Researcher: What surface does this minibinder cover on thymidylate kinase from Candidatus Jettenia?

The target is: MARQSLFICFIGIDGSGKSSQAQLLQKHLNASGIAAVYTWSRWEPYLLKPFIRRFKGLRTTPEAMASNIPNLQKKKRRLLRNPIVLWLWLNIALFDYYFQAKRRVFGLMNKNTIVICDRYLFDFMVDQAVNMGKKAEGLKHIFRLVLTRLFPLPDLLFILDVEPEKGYQRKQDGTRLEYLMERHELYRYYRHLPNATLIDANNSFDMVAHQITKRTMTFLKEQGIING

The starting binder is: MDITIKEIKLFFFLLIVEFYFRFIFNKYPDDKELDLFIDVYNYLHNTENFSFSNLSFFFRQFIKIAKDDDFDKYKKKIEDYMSQ

Folding the sequences together gives this model.
């Protein structure tokens, strides 16, 4: 069976260990003779940059959201109440993100290399659902959009599930606990996706890493990429 | 990687179709419908024939598909048109 391009994705709230676990998996795969590349793919608004700069205090970057600017959150939520404005916003943001993801993820995909992606479309959708003030309904809404469905889905999705309080302690970057709490349940919604694996990231780093490696190797065996 | 003109045109093509489904017919395209829209776009792009008559024909079929009349019937009409 010919090798196919494979795409592994890590998601979860800040402090869940996504970056460290993804990089460790890359090292394990490379040490086993399996070519793997690490990439980071958080949406960084480009097309909306001039618009955001003119609306002082209105930011869509994760850093701005992490800084917990309540008035900015209220302004975004009010604008997104109009269904047509919401639809336009989501599609413009998706278009902008698609080209960034094309550079950071799709452009790395080939049949000889596993792409290990730290953050992806799922993180974008969580942020937008929070902006809409709609939890799981917001995710379902965004997921059904045509542009969302143009994004390739991962072959494996690891959801690193850590208690928000623990993630807050680990990351100490100015991110508010409430910011993590808002997103925690939304990330857990993805556990129902095909090939999603919910990992208890409250466990030790080594235990989490073992689970991830075991699941990955089993999947590669099932795909005929490795023999046993 | 740079944004291509093909991708920009695809974006606007799909956006118009989605607008009709969402705001005229209060539904979302399913996977079969999306595949068909992309096939039509690729046909229009590859033949460089974004004429009003071609667009009008395809969008009429998309509208009939959105009404949930008979996907296979209108898919066949579209495929026959593209094979001329």
């Amino acid at each position: 069976m010919a090798r196919q391009s494979l795409f592994i994705c890590f998601i979860g709230i800040d402090g869940s260990g996504k970056s460290s676990q993804a990089q460790l998996l890359q090292k394990h795969l490379n040490a086993s003779g399996i070519a793997a590349v690490y990439t980071w793919s958080r949406w960084e608004p480009y097309l909306l940059k001039p618009f955001i700069r003119r609306f002082k205090g209105l930011r869509t970057t994760p850093e701005a959201m992490a800084s917990n600017i309540p008035n900015l959150q209220k302004k975004k939520r009010r604008l997104l109440r109009n269904p047509i404005v919401l639809w336009l916003w989501l599609n413009i943001a998706l278009f902008d993100y698609y080209f960034q993801a094309k550079r950071r993820v799709f452009g790395l995909m080939n049949k000889n290399t596993i792409v290990i992606c730290d953050r992806y479309l799922f993180d974008f959708m969580v942020d937008q659902a929070v902006n809409m003030g709609k939890k799981a309904e917001g995710l379902k809404h965004i997921f059904r959009l045509v542009l969302t469905r143009l994004f390739p889905l991962p072959d494996l999705l690891f959801i690193l599930d850590v208690e928000p309080e623990k993630g807050y302690q680990r990351k100490q970057d100015g991110t508010r606990l409430e910011y993590l709490m808002e997103r925690h349940e939304l990330y857990r919604y993805y556990r129902h996706l095909p090939n999603a694996t919910l990992i208890d990231a409250n466990n030790s780093f080594d235990m989490v890493a073992h689970q991830i490696t075991k699941r990955t190797m089993t999947f590669l065996k099932e795909q005929g990429i490795i023999n046993g | 990687m740079d944004i291509t003109i093909k991708e920009i045109k695809l974006f606007f093509f799909l956006l118009i179709v989605e607008f009709y489904f969402r705001f005229i017919f209060n539904k979302y395209p399913d996977d079969k419908e999306l595949d068909l829209f992309i096939d039509v776009y690729n046909y229009l792009h590859n033949t460089e024939n974004f004429s009003f008559s071609n667009l009008s024909f395809f969008f009429r079929q998309f509208i009939k598909i959105a009404k949930d009349d008979d996907f296979d019937k209108y898919k066949k009409k579209i495929e026959d048109y593209m094979s001329q």

Modeller: A mostly helical patch, where the target's aromatic W87, F95 and F99 and aliphatic V146, L147 and L150 lie alongside its basic K102, R144 and R149. All structures and binding effects discussed here are computed predictions, not measurements.

Researcher: What happens to affinity in the first round, with F11N and Y81K?

Modeller: Predicted affinity falls. In binder helix 1, F11 rests against the target's N91, F95 and L147, and the smaller, polar asparagine loses N91. Binder position 81, in helix 4, makes no steady contact either way. Neither change is tested alone, so the starting design stays without a clear culprit.

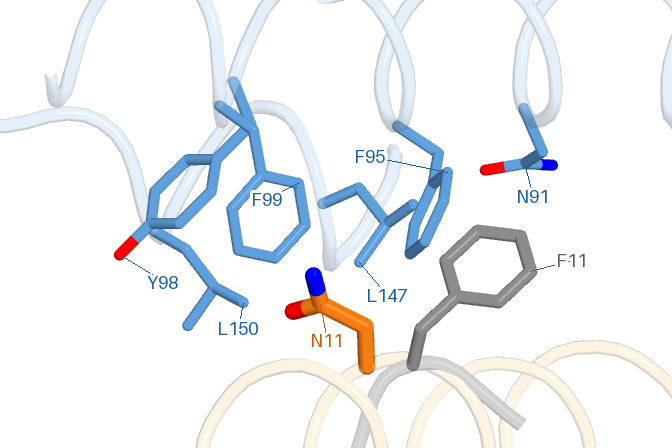
F11N, with the old side chain gray, the new one orange, and target residues including N91, F95 and L147 blue. Throughout, dashed lines are the polar contacts of just the one model drawn; the text follows the consensus of the predictions, so the two can differ.

Researcher: I'm considering ordering E18L. Does it bind better or worse?

Modeller: Far worse, by prediction. The binder's E18, in helix 1, hydrogen-bonds to the target's W87, N91 and V146 backbone. Leucine touches W87 and V146 but cannot make those bonds, which probably explains why the pose shifts.

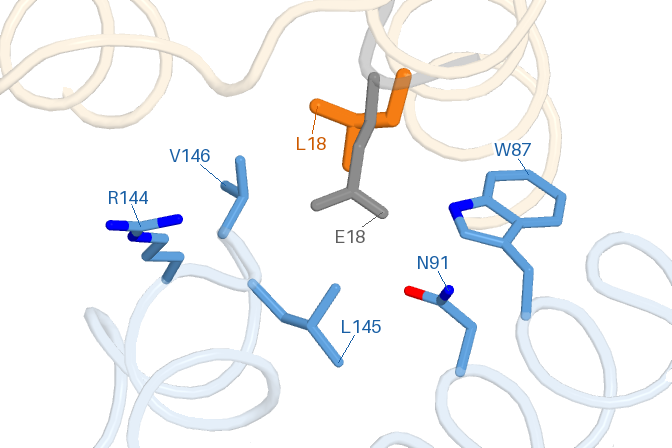
E18L beside target W87, N91 and V146.

Researcher: Characterise the outcome of E7A.

Modeller: Greatly impaired binding is predicted. E7, in binder helix 1, lies against target F99 and forms a salt bridge with target K102. Alanine keeps only F99, suggesting that reach, charge or both matter.

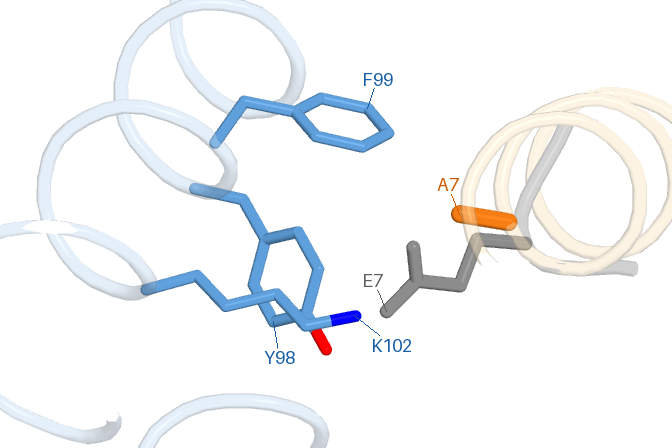
E7A near target Y98, F99 and K102.

Researcher: What do E7K and L34F together do to affinity?

Modeller: Computed affinity holds steady, and neither is kept. The binder's K7 loses the salt bridge but lies along target Y98 and F99. In binder helix 2, F34 adds target L150 to leucine's contacts with V146 and R149. Either a long side chain suffices at position 7, or the phenylalanine offsets a loss.

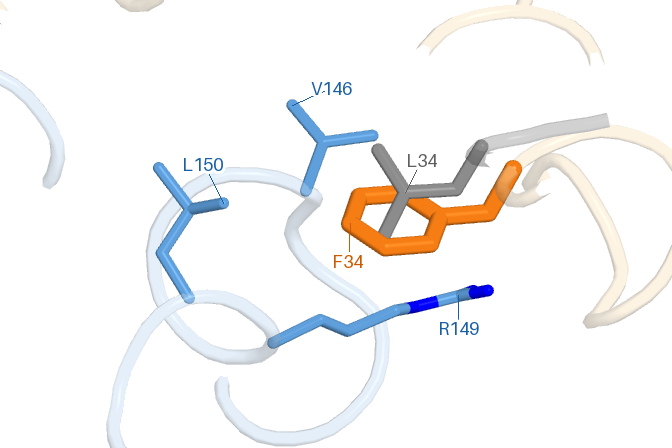
L34F with target V146, R149 and L150.

Researcher: Is F11N with Y28G better or worse than the current lead?

Modeller: Far worse in the prediction. The binder's loop residue Y28 hydrogen-bonds to target H141 and leans on target R144, and glycine has no side chain for either job. With both aromatic rings gone, the binder cannot be placed reliably, so its new contacts are unknown.

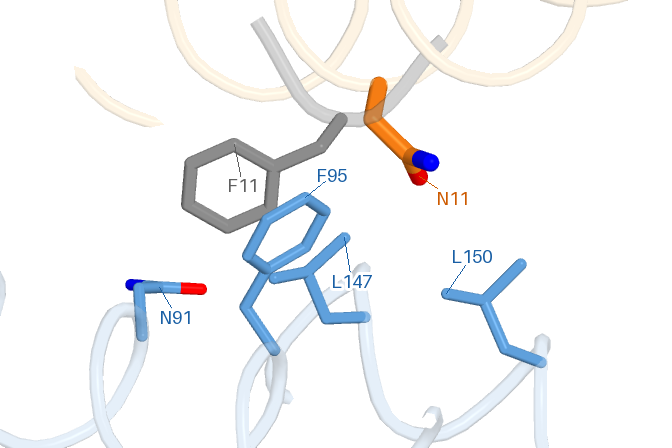
F11N among target N91, F95, L147 and L150.

Researcher: How would you describe binding with D30E?

Modeller: Essentially unchanged, as modelled. Either acid at this binder loop position only grazes target R149, so the extra length seems to offer little. The starting design remains the current lead.

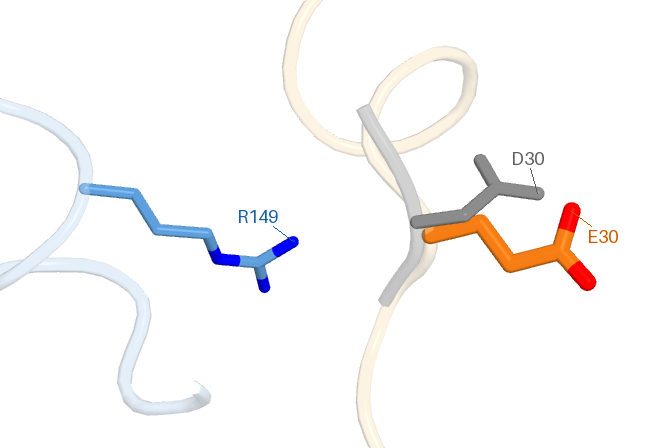
D30E and target R149.

Researcher: What happens to affinity with Y41R?

Modeller: Predicted affinity rises, making this the current lead. Y41, in binder helix 2, has no lasting contact, whereas arginine reaches target L150, plausibly using its long hydrocarbon stem. Binder D35 gains a salt bridge to target R149, and binder F37 meets target V146. Helix 2 appears to engage more fully, although the loop loses hydrogen bonds.

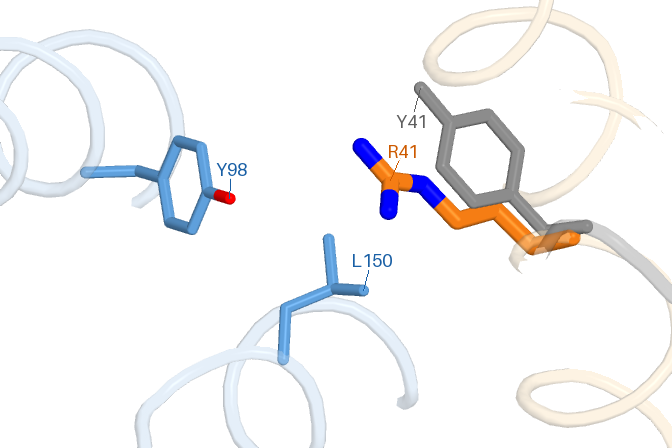
Y41R near target Y98 and L150, with the old binder laid onto the new pose.

Researcher: If I order F11M with E18M, should I expect better or worse binding?

Modeller: Worse; expected binding drops. The binder's M11 keeps target F95 and L147 and adds Y98, F99 and L150. Its M18, however, only touches target V146, without glutamate's hydrogen bonds. Broader greasy contact apparently fails to replace them, though the two effects aren't separated.

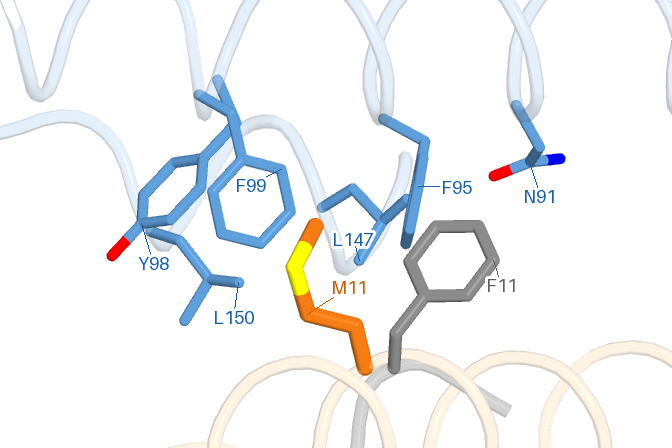
F11M amid target F95, Y98, F99, L147 and L150.

Researcher: Characterise the result of I38F.

Modeller: Impaired binding is predicted. I38, in binder helix 2, sits against target R149 and L150. The ring adds target V146, but binder D31 loses its salt bridge to R149, and binder L34 leaves target R144. The bulk may unsettle its neighbours.

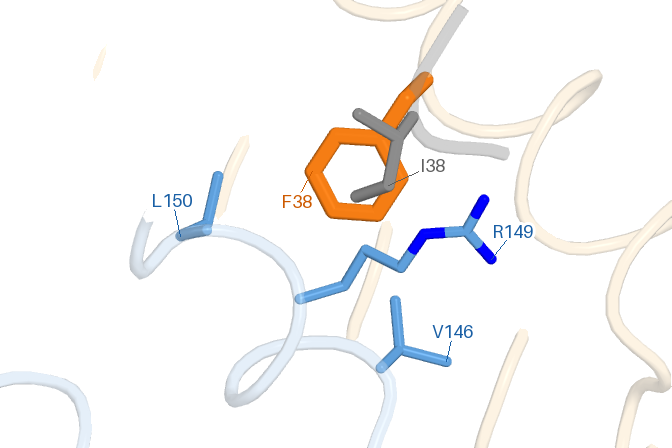
I38F beside target V146, R149 and L150.

Researcher: Where does affinity go with F11N and Y28E?

Modeller: It rises in the prediction, so both join Y41R in the current lead. By now binder Y28 only brushes target H141 and R144, whereas glutamate forms a salt bridge with R144. Binder N11 keeps target F95 and L147, while binder I8 gains target F99. The charge pair is a plausible cause, but this round doesn't isolate it.

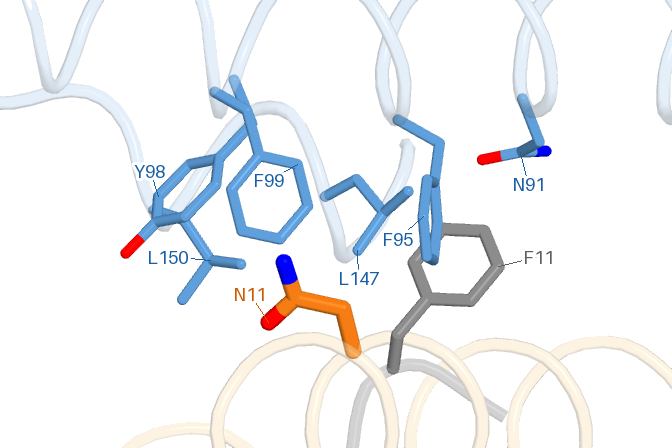
F11N with target F95, F99 and L147.

Researcher: Would E18W be a better or worse binder to order?

Modeller: Far worse, as computed. Binder E18 hydrogen-bonds to the target's W87 and V146 backbone. Tryptophan is much bulkier and lacks the carboxylate that accepts those bonds, a likely problem, though no dependable pose emerges to show it.

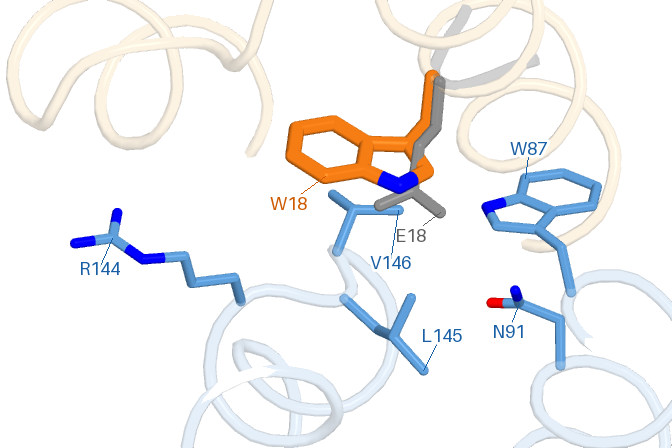
E18W near target W87, L145 and V146.

Researcher: Describe the outcome of I8M with D35W.

Modeller: Modelled binding is severely impaired. In binder helix 1, methionine keeps isoleucine's contacts with target F95 and F99. In helix 2, tryptophan gives up the salt bridge to target R149 and finds no steady partner. The pose shifts, perhaps through that loss, though I8M may contribute.

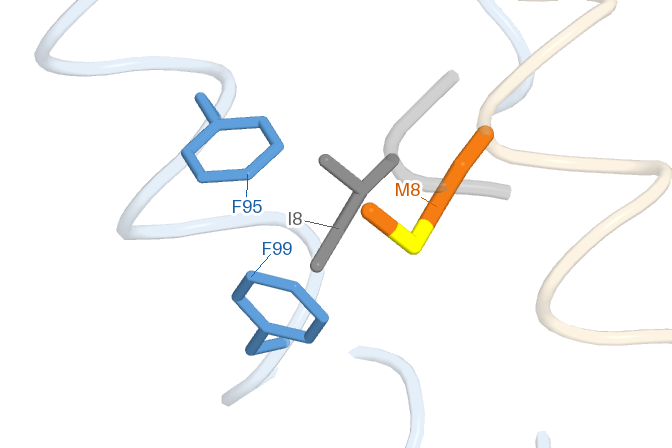
I8M beside target F95 and F99.

Researcher: How does affinity respond to L14I?

Modeller: Predicted affinity falls sharply. L14, in binder helix 1, nestles against target V146 and L150. Isoleucine merely skims target T148 and R149, and the binder shifts. The two side chains are the same size, so branching nearer the backbone probably spoils the fit.

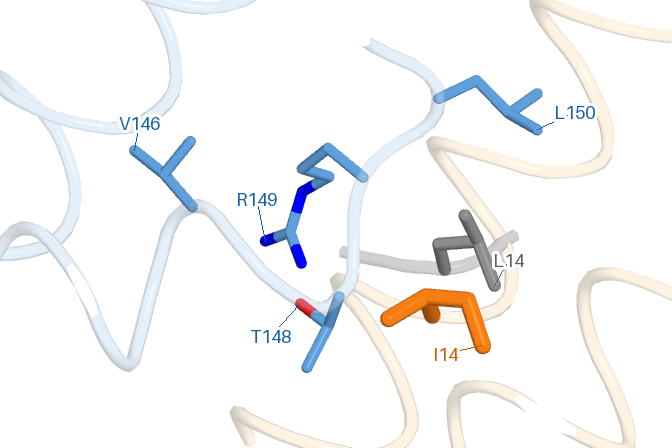
L14I with target V146, T148, R149 and L150.

Researcher: Does E18M with I38V bind better or worse than the current lead?

Modeller: Far worse, by prediction. Methionine removes the binder's hydrogen-bonding group facing target W87 and V146, while valine shortens the side chain facing target R149 and L150. The placement is too uncertain to read new contacts, but the result agrees with the other E18 replacements.

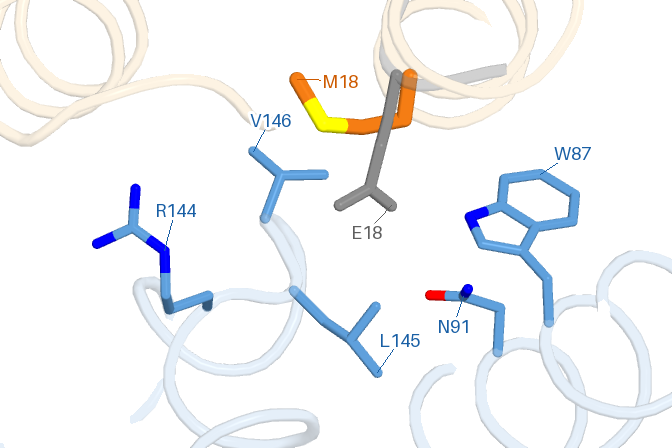
E18M near target W87 and V146, with the variant laid onto the earlier design's pose.

Researcher: Characterise binding after L15I.

Modeller: Strongly impaired, as modelled. L15, in binder helix 1, touches target W87, N91 and L147. Isoleucine loses L147, and binder E18 loses its hydrogen bonds to target W87 and V146. A small difference in shape seems to disturb the polar anchor one turn away.

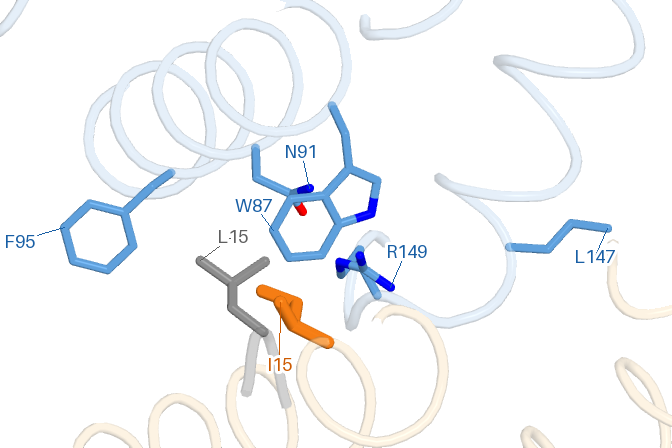
L15I among target W87, N91 and L147.

Researcher: What happens to affinity with R41K?

Modeller: Computed affinity falls. In the current lead, R41 touches target L150 and also hydrogen-bonds to target Y98. Lysine keeps only the L150 contact, and binder E7 now bonds to Y98. Arginine's longer reach and branched polar tip probably suit this spot better.

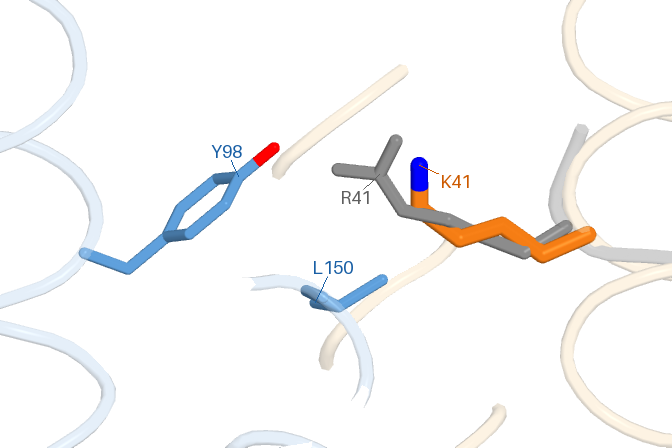
R41K beside target Y98 and L150.

Researcher: Which design is best overall?

Modeller: The one carrying F11N, Y28E and Y41R. It is predicted to bind far better than the start, with a confidently modelled interface.

Its sequence is: MDITIKEIKLNFFLLIVEFYFRFIFNKEPDDKELDLFIDVRNYLHNTENFSFSNLSFFFRQFIKIAKDDDFDKYKKKIEDYMSQ

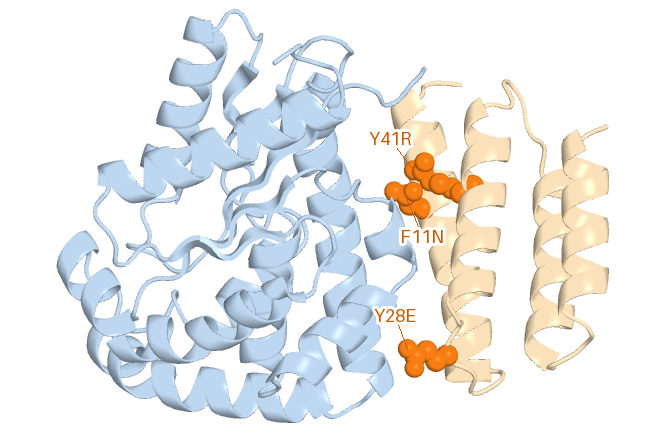
The whole final complex, with the target pale blue, the binder pale orange and the side chains that differ from the start as orange spheres.

Researcher: What does this target want from a binder?

Modeller: In binder helix 1, the predictions favor glutamate at 18, hydrogen-bonded to the target's W87 and V146 backbone, and leucines at 14 and 15 against the target's V146, L150, W87 and L147. Binder F19 and F23 also cover W87, and position 7 seems to need a long side chain near target F99. Asparagine is accommodated at binder position 11, but its own benefit is unproven.

In the binder's loop and helix 2, they favor acids at 28, 31 and 35 facing target R144 and R149, isoleucine at 38, and arginine at 41 reaching target Y98 and L150. They argue against hydrophobic replacements for E18, isoleucine at 14 or 15, alanine at 7, phenylalanine at 38 and lysine at 41. Even conservative swaps can cost predicted affinity on this surface.